The target is a HicB-like antitoxin domain protein from Pseudomonadota, and the starting design is a 114-residue nanobody.

Target sequence: MLRYPVVLTPDDDGSLLVTCPDLPEVTSFGDDEAEALIHGADAVATALKGRITARQPIPEPSPITDRSVALSSLIALKLELYRAMAETNVRKADLVRRLQVHPPQVDRLLDLDHDSRLDQLEAALTACGREIVVATRAA

Starting nanobody: QVQLVESGGGLVQAGGSLRLSCAASGSTSSRYAMGWYRQAPGKQRELVAAILRRGRTYYADSVKGRFTLSRDNAKNTVYLQMNSLKPEDTAVYYCNVIGQPGYWGQGTQVTVSS

Predicted structure:
Amino acid sequence: MLRYPVVLTPDDDGSLLVTCPDLPEVTSFGDDEAEALIHGADAVATALKGRITARQPIPEPSPITDRSVALSSLIALKLELYRAMAETNVRKADLVRRLQVHPPQVDRLLDLDHDSRLDQLEAALTACGREIVVATRAA
Amino acid sequence: QVQLVESGGGLVQAGGSLRLSCAASGSTSSRYAMGWYRQAPGKQRELVAAILRRGRTYYADSVKGRFTLSRDNAKNTVYLQMNSLKPEDTAVYYCNVIGQPGYWGQGTQVTVSS
Repeated sequence: MLRYPVVLTPDDDGSLLVTCPDLPEVTSFGDDEAEALIHGADAVATALKGRITARQPIPEPSPITDRSVALSSLIALKLELYRAMAETNVRKADLVRRLQVHPPQVDRLLDLDHDSRLDQLEAALTACGREIVVATRAA
Repeated sequence: QVQLVESGGGLVQAGGSLRLSCAASGSTSSRYAMGWYRQAPGKQRELVAAILRRGRTYYADSVKGRFTLSRDNAKNTVYLQMNSLKPEDTAVYYCNVIGQPGYWGQGTQVTVSS
């Protein structure tokens, strides 16, 4: 699970502005803390999608000291693929050739809303010289 | 859905001041949260300041103490007073409603010369 810290700024009616120190484009709003965190998670996901579309860097999350929003491990892997492609100068067309797939299949690997298969993501990461390492810890 | 229009940008020397205006039109309650954003070339659009539905304000650390929001509900307008401007404040400035995925206007250019 990938987490980004968020800051909740309360108004006098109990509603809250949501900002993210790592993603200055994130702004969201909720009528209470629960709604603010739900909308905040959606805003963070939207910001990350926008960065991929714009070919912008994805910042690592700052240390979490208070509130945070969670993104799926699938999204985390897709972000790692995106970083690995930039780092190794592997383009989508290179993945099409290396993986013997069609261009829309590569597009879906970088689509944070698509439920990509783990084996496909693993193959793409391997093509970029990366290996998935799995660890868990107590929550 | 509210329509917001930015104005008041311009060229100013470092240390100078500008006042930006964000005028609302269309069907809306006067109780909406509004943000001022800016985007410099090659950077993401960032929230600079916000005025919340009940009037509480937020300012990014980079502008605290220099920028001030105010709201004129009779005119459906929010103002951003920008003082002690620095070259790094150079950007296109936008206003938008917070909490509703928005339509971004053309913005208003602010250029701060050294």

All structures and binding effects here are model predictions, not experimental findings. Numbering is sequential along each chain, with no antibody scheme.

The nanobody's CDR2 meets an acidic target loop: R53, R54 and R56 hydrogen-bond through their backbones to target D11, while R53 forms salt bridges with target D13 and D31, and R56 with target D12. Binder A33, L52, Y58 and I98 cover the strands around target L17 and F29. In the framework, Y37 hydrogen-bonds to target T27, L47 pairs its backbone with that of target P24, and Q44 rests against target E25 and R51.

## Variant 1: A33F, L52H, R54N

Binder A33 lies against target F29, L52 against target D11 and L17, and R54 along the acidic loop. Replacing all three brings a large predicted loss. No reliable pose emerges, though phenylalanine may crowd target F29 and polar histidine may suit target L17 poorly.

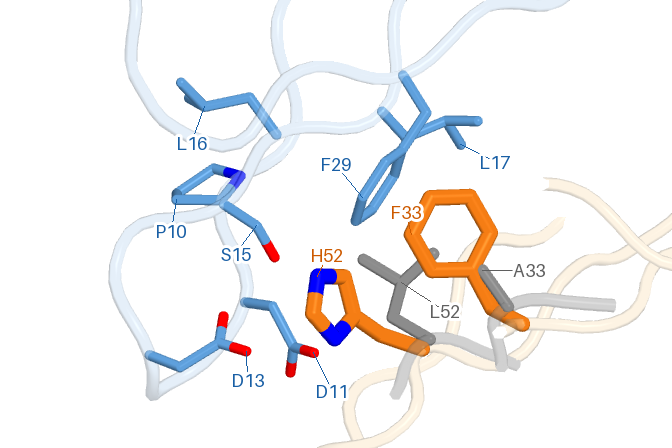
L52H and A33F on the starting pose near target D11, L17 and F29, with old side chains gray, new ones orange and target residues blue. These views use one predicted model apiece and draw its polar contacts as dashes; the text follows the consensus of the predictions, so the two can differ.

## Variant 2: R53N, G55R, R56N

In CDR2, R53 and R56 supply the salt bridges, while G55 only grazes target D11. The variant scores far below the starting design and cannot be placed with confidence. A new arginine at position 55 apparently does not make up for the two removed.

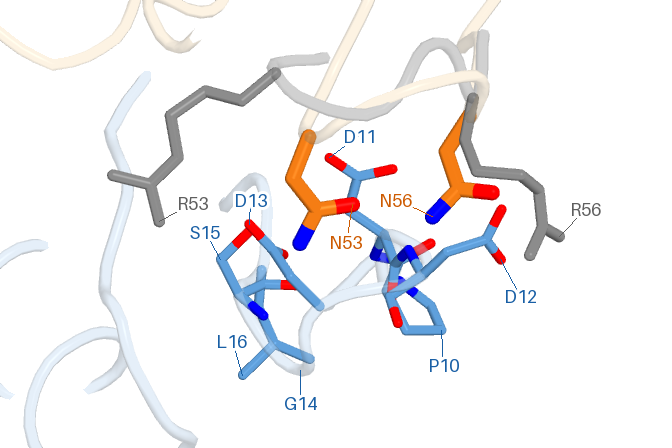
R53N and R56N on the starting pose, beside target D11, D12 and D13.

## Variant 3: R53I, I98H, G99P

Binder R53 pairs with target D13 and D31; in CDR3, I98 contacts target L17 and S28, and G99 brushes target F29. These mutations are predicted to destabilize the complex severely. The pose is uncertain, but lost charge pairing and a proline-constrained CDR3 are plausible causes.

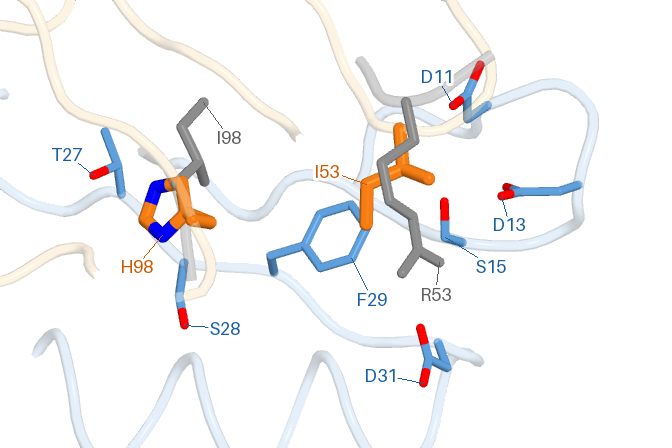
I98H and R53I on the starting pose, near target D13, S28 and D31.

## Variant 4: R54K, I98R, G99E

Lysine replaces binder R54 at the acidic loop, while charges replace I98 and G99 near target L17 and F29. The combination is predicted to diminish binding sharply. No dependable pose results, perhaps because charged groups are costly to bury against those hydrophobic side chains.

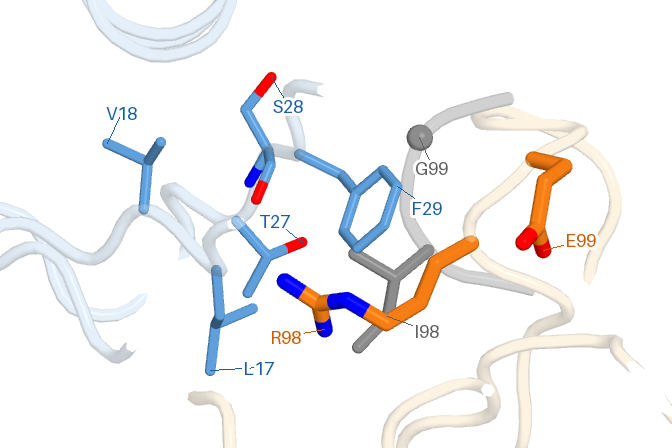
I98R and G99E on the starting pose, facing target L17, S28 and F29.

## Variant 5: R53P, R54N, R56L

This variant replaces all three CDR2 arginines whose backbones bond to target D11. The predicted loss is large, and the nanobody's placement is unresolved. Removing so much positive charge probably weakens attraction to the aspartates, and proline also lacks a backbone hydrogen-bond donor.

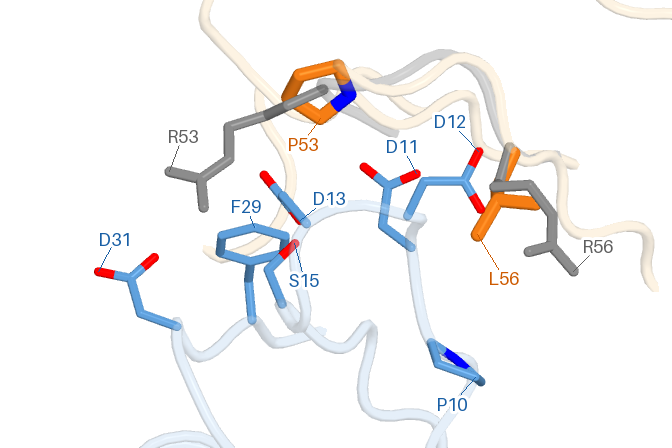
R53P and R56L on the starting pose, with target D11, D12, D13 and D31.

## Variant 6: A33M, R56I, Q100E

Binder A33 contacts target F29, R56 engages target D11 and D12, and Q100 in CDR3 has no persistent partner. Together the mutations are predicted to stabilize the complex, and the variant becomes the current lead.

M33 keeps the contact with target F29. I56 still rests on target D11 and D12 but gives up the salt bridge and backbone hydrogen bond, while E100 stays free. Methionine's flexible, nonpolar chain may fit the aromatic ring better, although the contacts do not explain the gain and no mutation is tested alone.

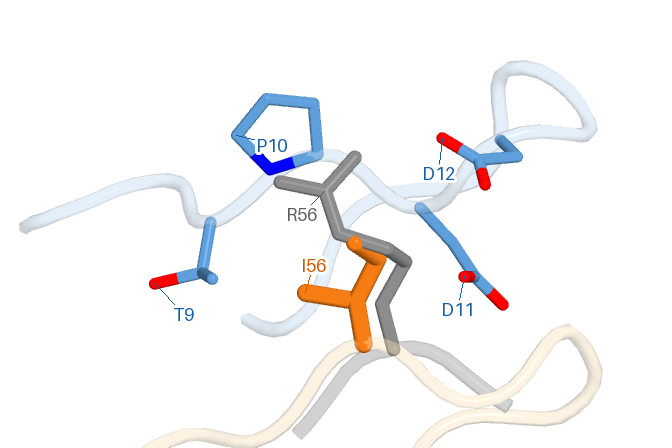
R56I beside target D11 and D12.

## Variant 7: R31K, Y32N, I98Y

R31 and Y32 in CDR1 make no lasting target contact, whereas I98 now sits on target L17 and T27. The result scores far below the current lead.

K31 and N32 remain unengaged, and Y98 trades isoleucine's partners for target F29. Binder Q44 gains a hydrogen bond to target Q56, but L47 loses its backbone bond with target P24. In this combination, the larger ring may unsettle the framework's fit.

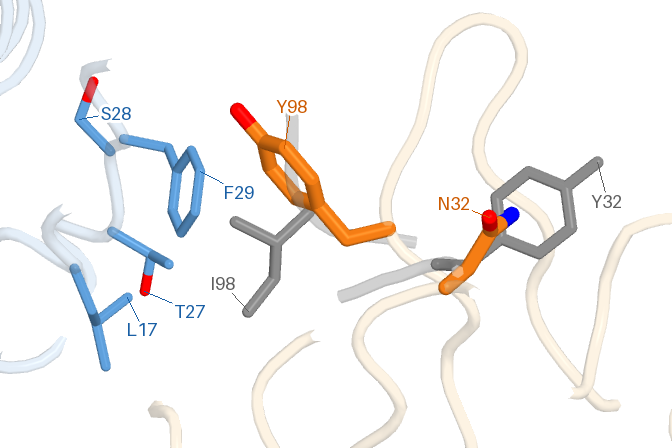
I98Y and Y32N, with target L17, T27 and F29.

## Variant 8: A50P, L52E, I98V

All three binder positions border target L17: A50 skims it, L52 also reaches target D11, and I98 also reaches target T27. A large predicted loss follows, with no trustworthy pose. Glutamate may be repelled by target D11, and proline may distort the start of CDR2.

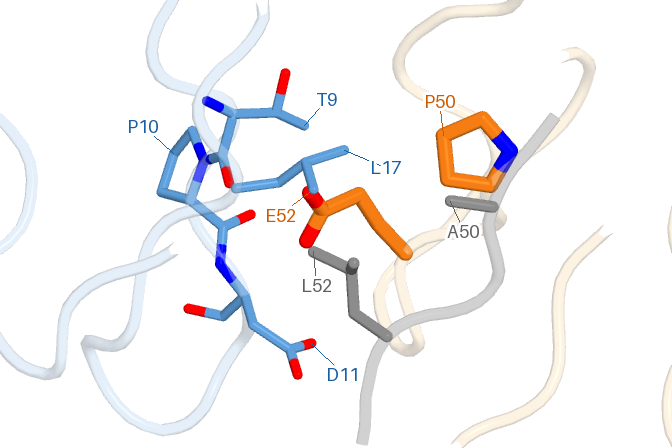
L52E and A50P on the current lead's pose, near target D11 and L17.

## Variant 9: L52I, R54G, Y58F

Within CDR2, L52 spans target D11 and L17, R54 lines the acidic loop, and Y58 covers target L17 and T19. The mutations are predicted to diminish binding greatly, and the binding mode is unclear. Glycine may loosen CDR2, while isoleucine's branch near the backbone may fit less well than leucine's.

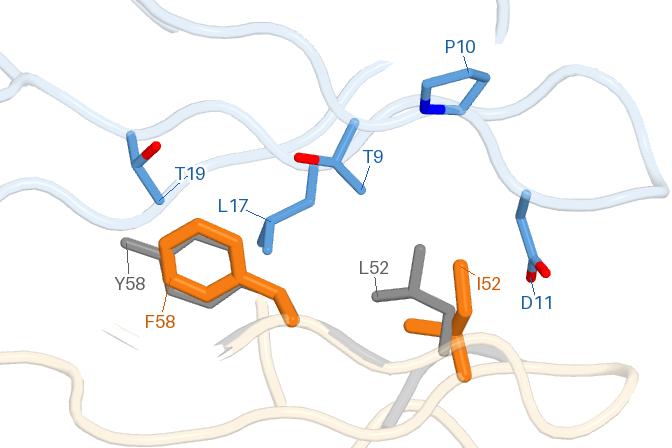
L52I and Y58F on the current lead's pose, against target D11, L17 and T19.

## Variant 10: M33V, R53K, R54Y

Binder M33 touches target F29, R53 now bonds with target D11, D13, S15 and D31, and R54 runs along the acidic loop. This variant falls far below the current lead in the predictions and has no well-defined pose. Lysine keeps the charge but may miss arginine's hydrogen-bond geometry; either other mutation could also be responsible.

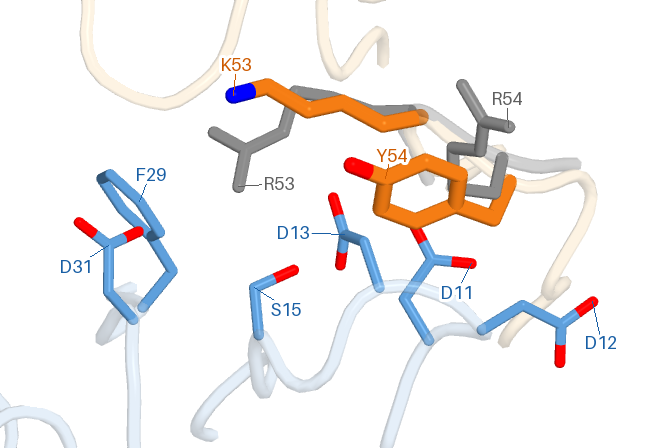
R54Y and R53K on the current lead's pose, near target D11, D13, S15 and D31.

## Variant 11: R31K, R54S, Y58H

Binder R31 has no steady partner, R54 contacts target D11 through D13, and Y58 lies over target L17 and T19. The set is predicted to boost binding, so all three mutations join the current lead.

S54 keeps the backbone bond to target D11 and adds a side-chain hydrogen bond to it. H58 retains tyrosine's partners, and K31 stays free. Elsewhere, M33 reaches target L17, while R53 loses its salt bridge with target D31 and I56 eases off target D12. Serine's small hydroxyl plausibly suits the aspartate, but its share of the gain cannot be separated out.

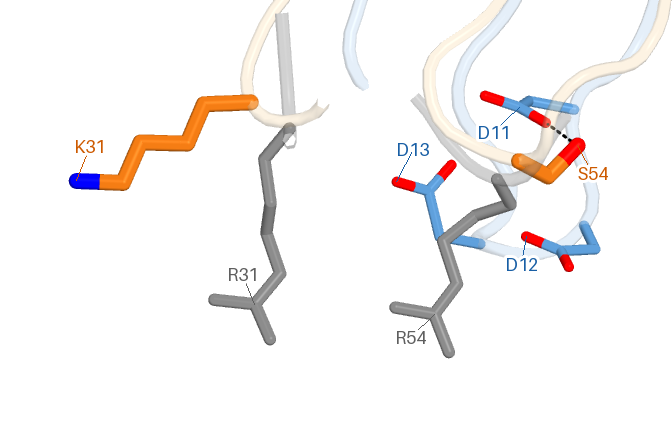
R54S and R31K, with target D11, D12 and D13.

## Variant 12: S29V, I98Y, G102P

Binder S29 in CDR1 and G102 in CDR3 lack stable contacts, while I98 lies on target L17, T27 and S28. Predicted binding is essentially unchanged, and the current lead stays.

Y98 keeps those partners and adds target F29, P102 meets target T27, and V29 stays free. Binder Y37 and R45 gain hydrogen bonds to the backbones of target V26 and E25 respectively, and A50 reaches target L17, but L47 leaves target T27. The added contacts may be offset by the cost of rearranging.

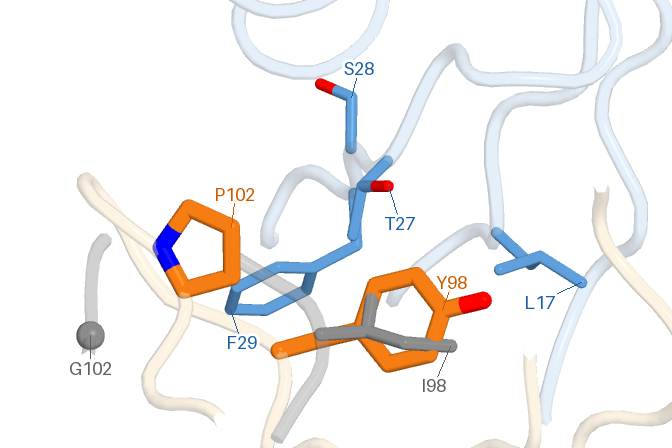
I98Y and G102P beside target L17, T27, S28 and F29.

## Variant 13: T28I, I98Y, G102P

The same CDR3 pair now accompanies a mutation at binder T28, another CDR1 residue without a regular partner. The variant scores about level with the current lead and is not carried forward.

The contact changes recur, S54 additionally slips off target D12, and I28 stays unengaged. Neither CDR1 mutation seems to matter much. Compared with variant 7, these results suggest that P102 helps accommodate Y98, though the backgrounds differ in other ways.

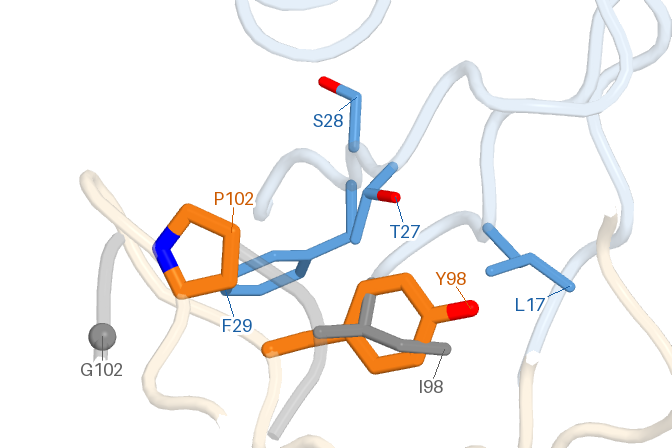
I98Y and G102P facing target L17, T27, S28 and F29.

## Variant 14: S54D, I56Y, G99R

Binder S54 hydrogen-bonds to target D11, I56 lightly touches target P10 through D12, and G99 grazes target F29. These mutations are predicted to destabilize the complex substantially.

D54 keeps the backbone bond but puts a negative charge beside target D11, a likely source of repulsion. Y56 reaches target T9, R99 meets target F29, and Q44 gains hydrogen bonds. However, Y37 loses its bond to target T27 and L52 leaves target L17.

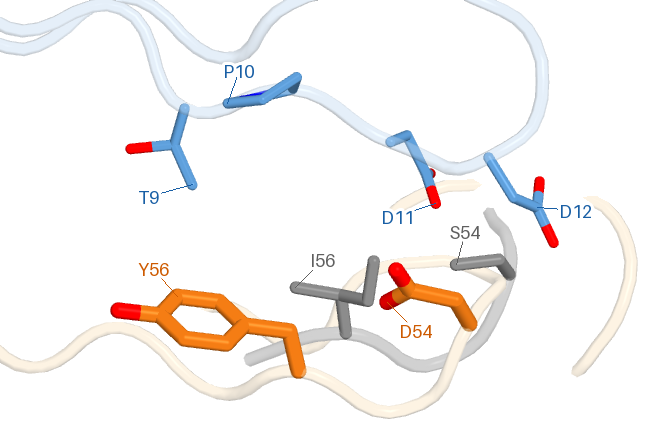
S54D and I56Y near target T9, D11 and D12.

## Variant 15: L52M, S54G, I98Y

Binder L52 nestles among target T9, D11 and L17, S54 bonds to target D11, and I98 covers target L17, T27 and S28. The outcome is a large predicted loss.

The nanobody shifts, with M52 extending to target S15 and F29 and Y98 hydrogen-bonding to target T27. G54 keeps only the backbone bond, and framework Y37 and Q44 lose packing. The longer side chains may displace the binder while glycine weakens its hold on the loop.

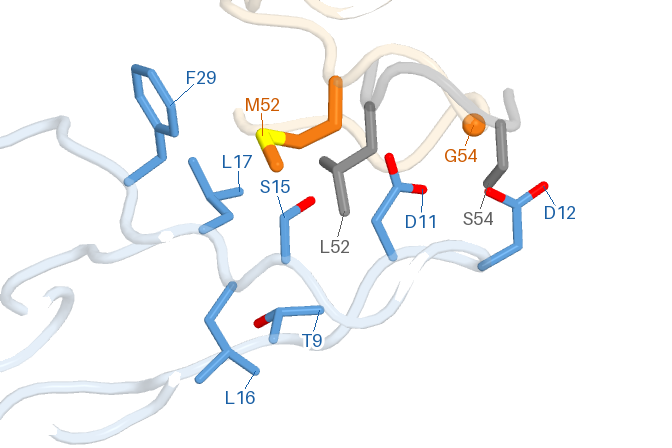
L52M and S54G, with target D11, S15, L17 and F29.

## Variant 16: L52F, I98V, G99K

Binder L52 and I98 share target L17, and G99 sits at the edge of target F29. This variant scores far below the current lead.

F52 adds target P10 to its partners, and K99 contacts target F29 and forms a salt bridge with target D31. But V98 scarcely reaches the strands, M33 leaves target L17, and Y37 loses both its bond and its packing with target T27. The peripheral gains seem unable to repay these central losses.

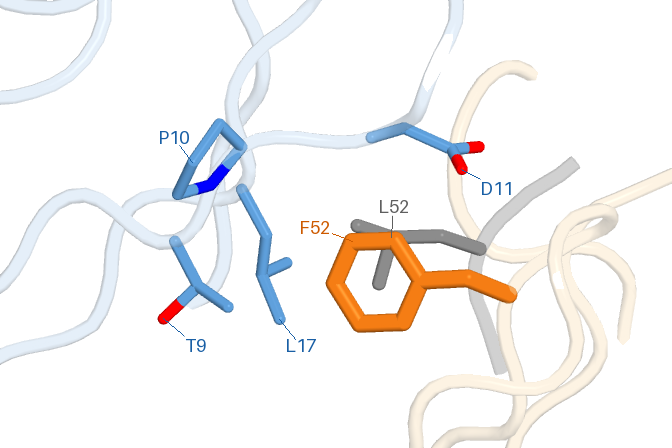
L52F among target T9, P10, D11 and L17.

## Variant 17: M33L, R53F, G99A

Binder M33 spans target L17 and F29, R53 bonds with target D11, D13 and S15, and G99 brushes target F29. The mutations are predicted to diminish binding steeply.

F53 keeps the backbone bond and meets target F29, but loses the links to target D13 and S15. L33 holds only target F29, A99 has no steady contact, and I98 leaves target T27 and S28. Lost polar bonds and thinner packing probably both contribute.

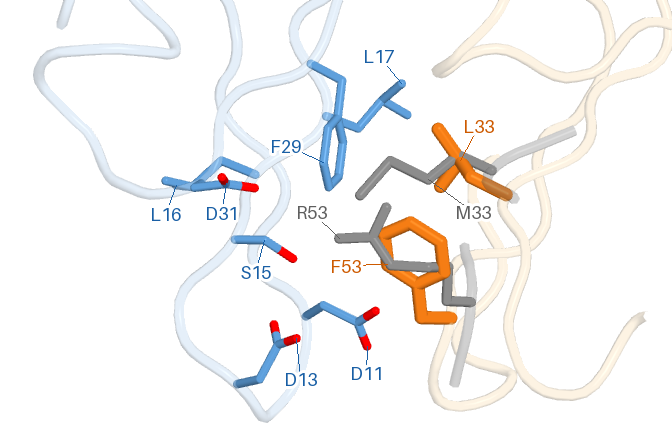
R53F and M33L near target D13, S15, L17 and F29.

## The final design and what the target favors

The best design is variant 11, carrying R31K, A33M, R54S, R56I, Y58H and Q100E. It scores far above the start, with a confidently predicted interface.

Final nanobody: QVQLVESGGGLVQAGGSLRLSCAASGSTSSKYMMGWYRQAPGKQRELVAAILRSGITHYADSVKGRFTLSRDNAKNTVYLQMNSLKPEDTAVYYCNVIGEPGYWGQGTQVTVSS

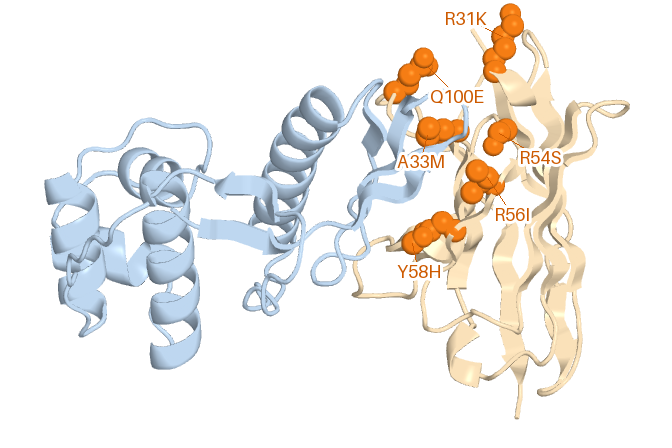
The whole final complex, with the target pale blue, the binder pale orange and side chains that differ from the start as orange spheres.

Because the mutations come in groups, preferences at single positions are inferences. At the target's acidic loop, the predictions favor well-placed hydrogen-bond donors over sheer positive charge: arginine at binder position 53 for target D13 and S15, and serine at 54 for target D11. Binder position 56 can do without its salt bridge.

Over target L17, T27 and F29, they favor closely fitting nonpolar side chains, namely binder M33, L52 and I98, with histidine or tyrosine at 58. Tyrosine at 98 is tolerated only in the variants carrying P102, and brings no predicted gain. The framework contacts are worth preserving too, especially Y37 with target T27, the L47 backbone with target P24, and Q44 with target E25 and R51.

The predictions argue against acidic side chains beside target D11, and against new peripheral contacts that cost packing on the strands. Every variant replacing binder L52, R53 or G99 shows a large predicted loss, so leucine, arginine and glycine remain the favored choices there.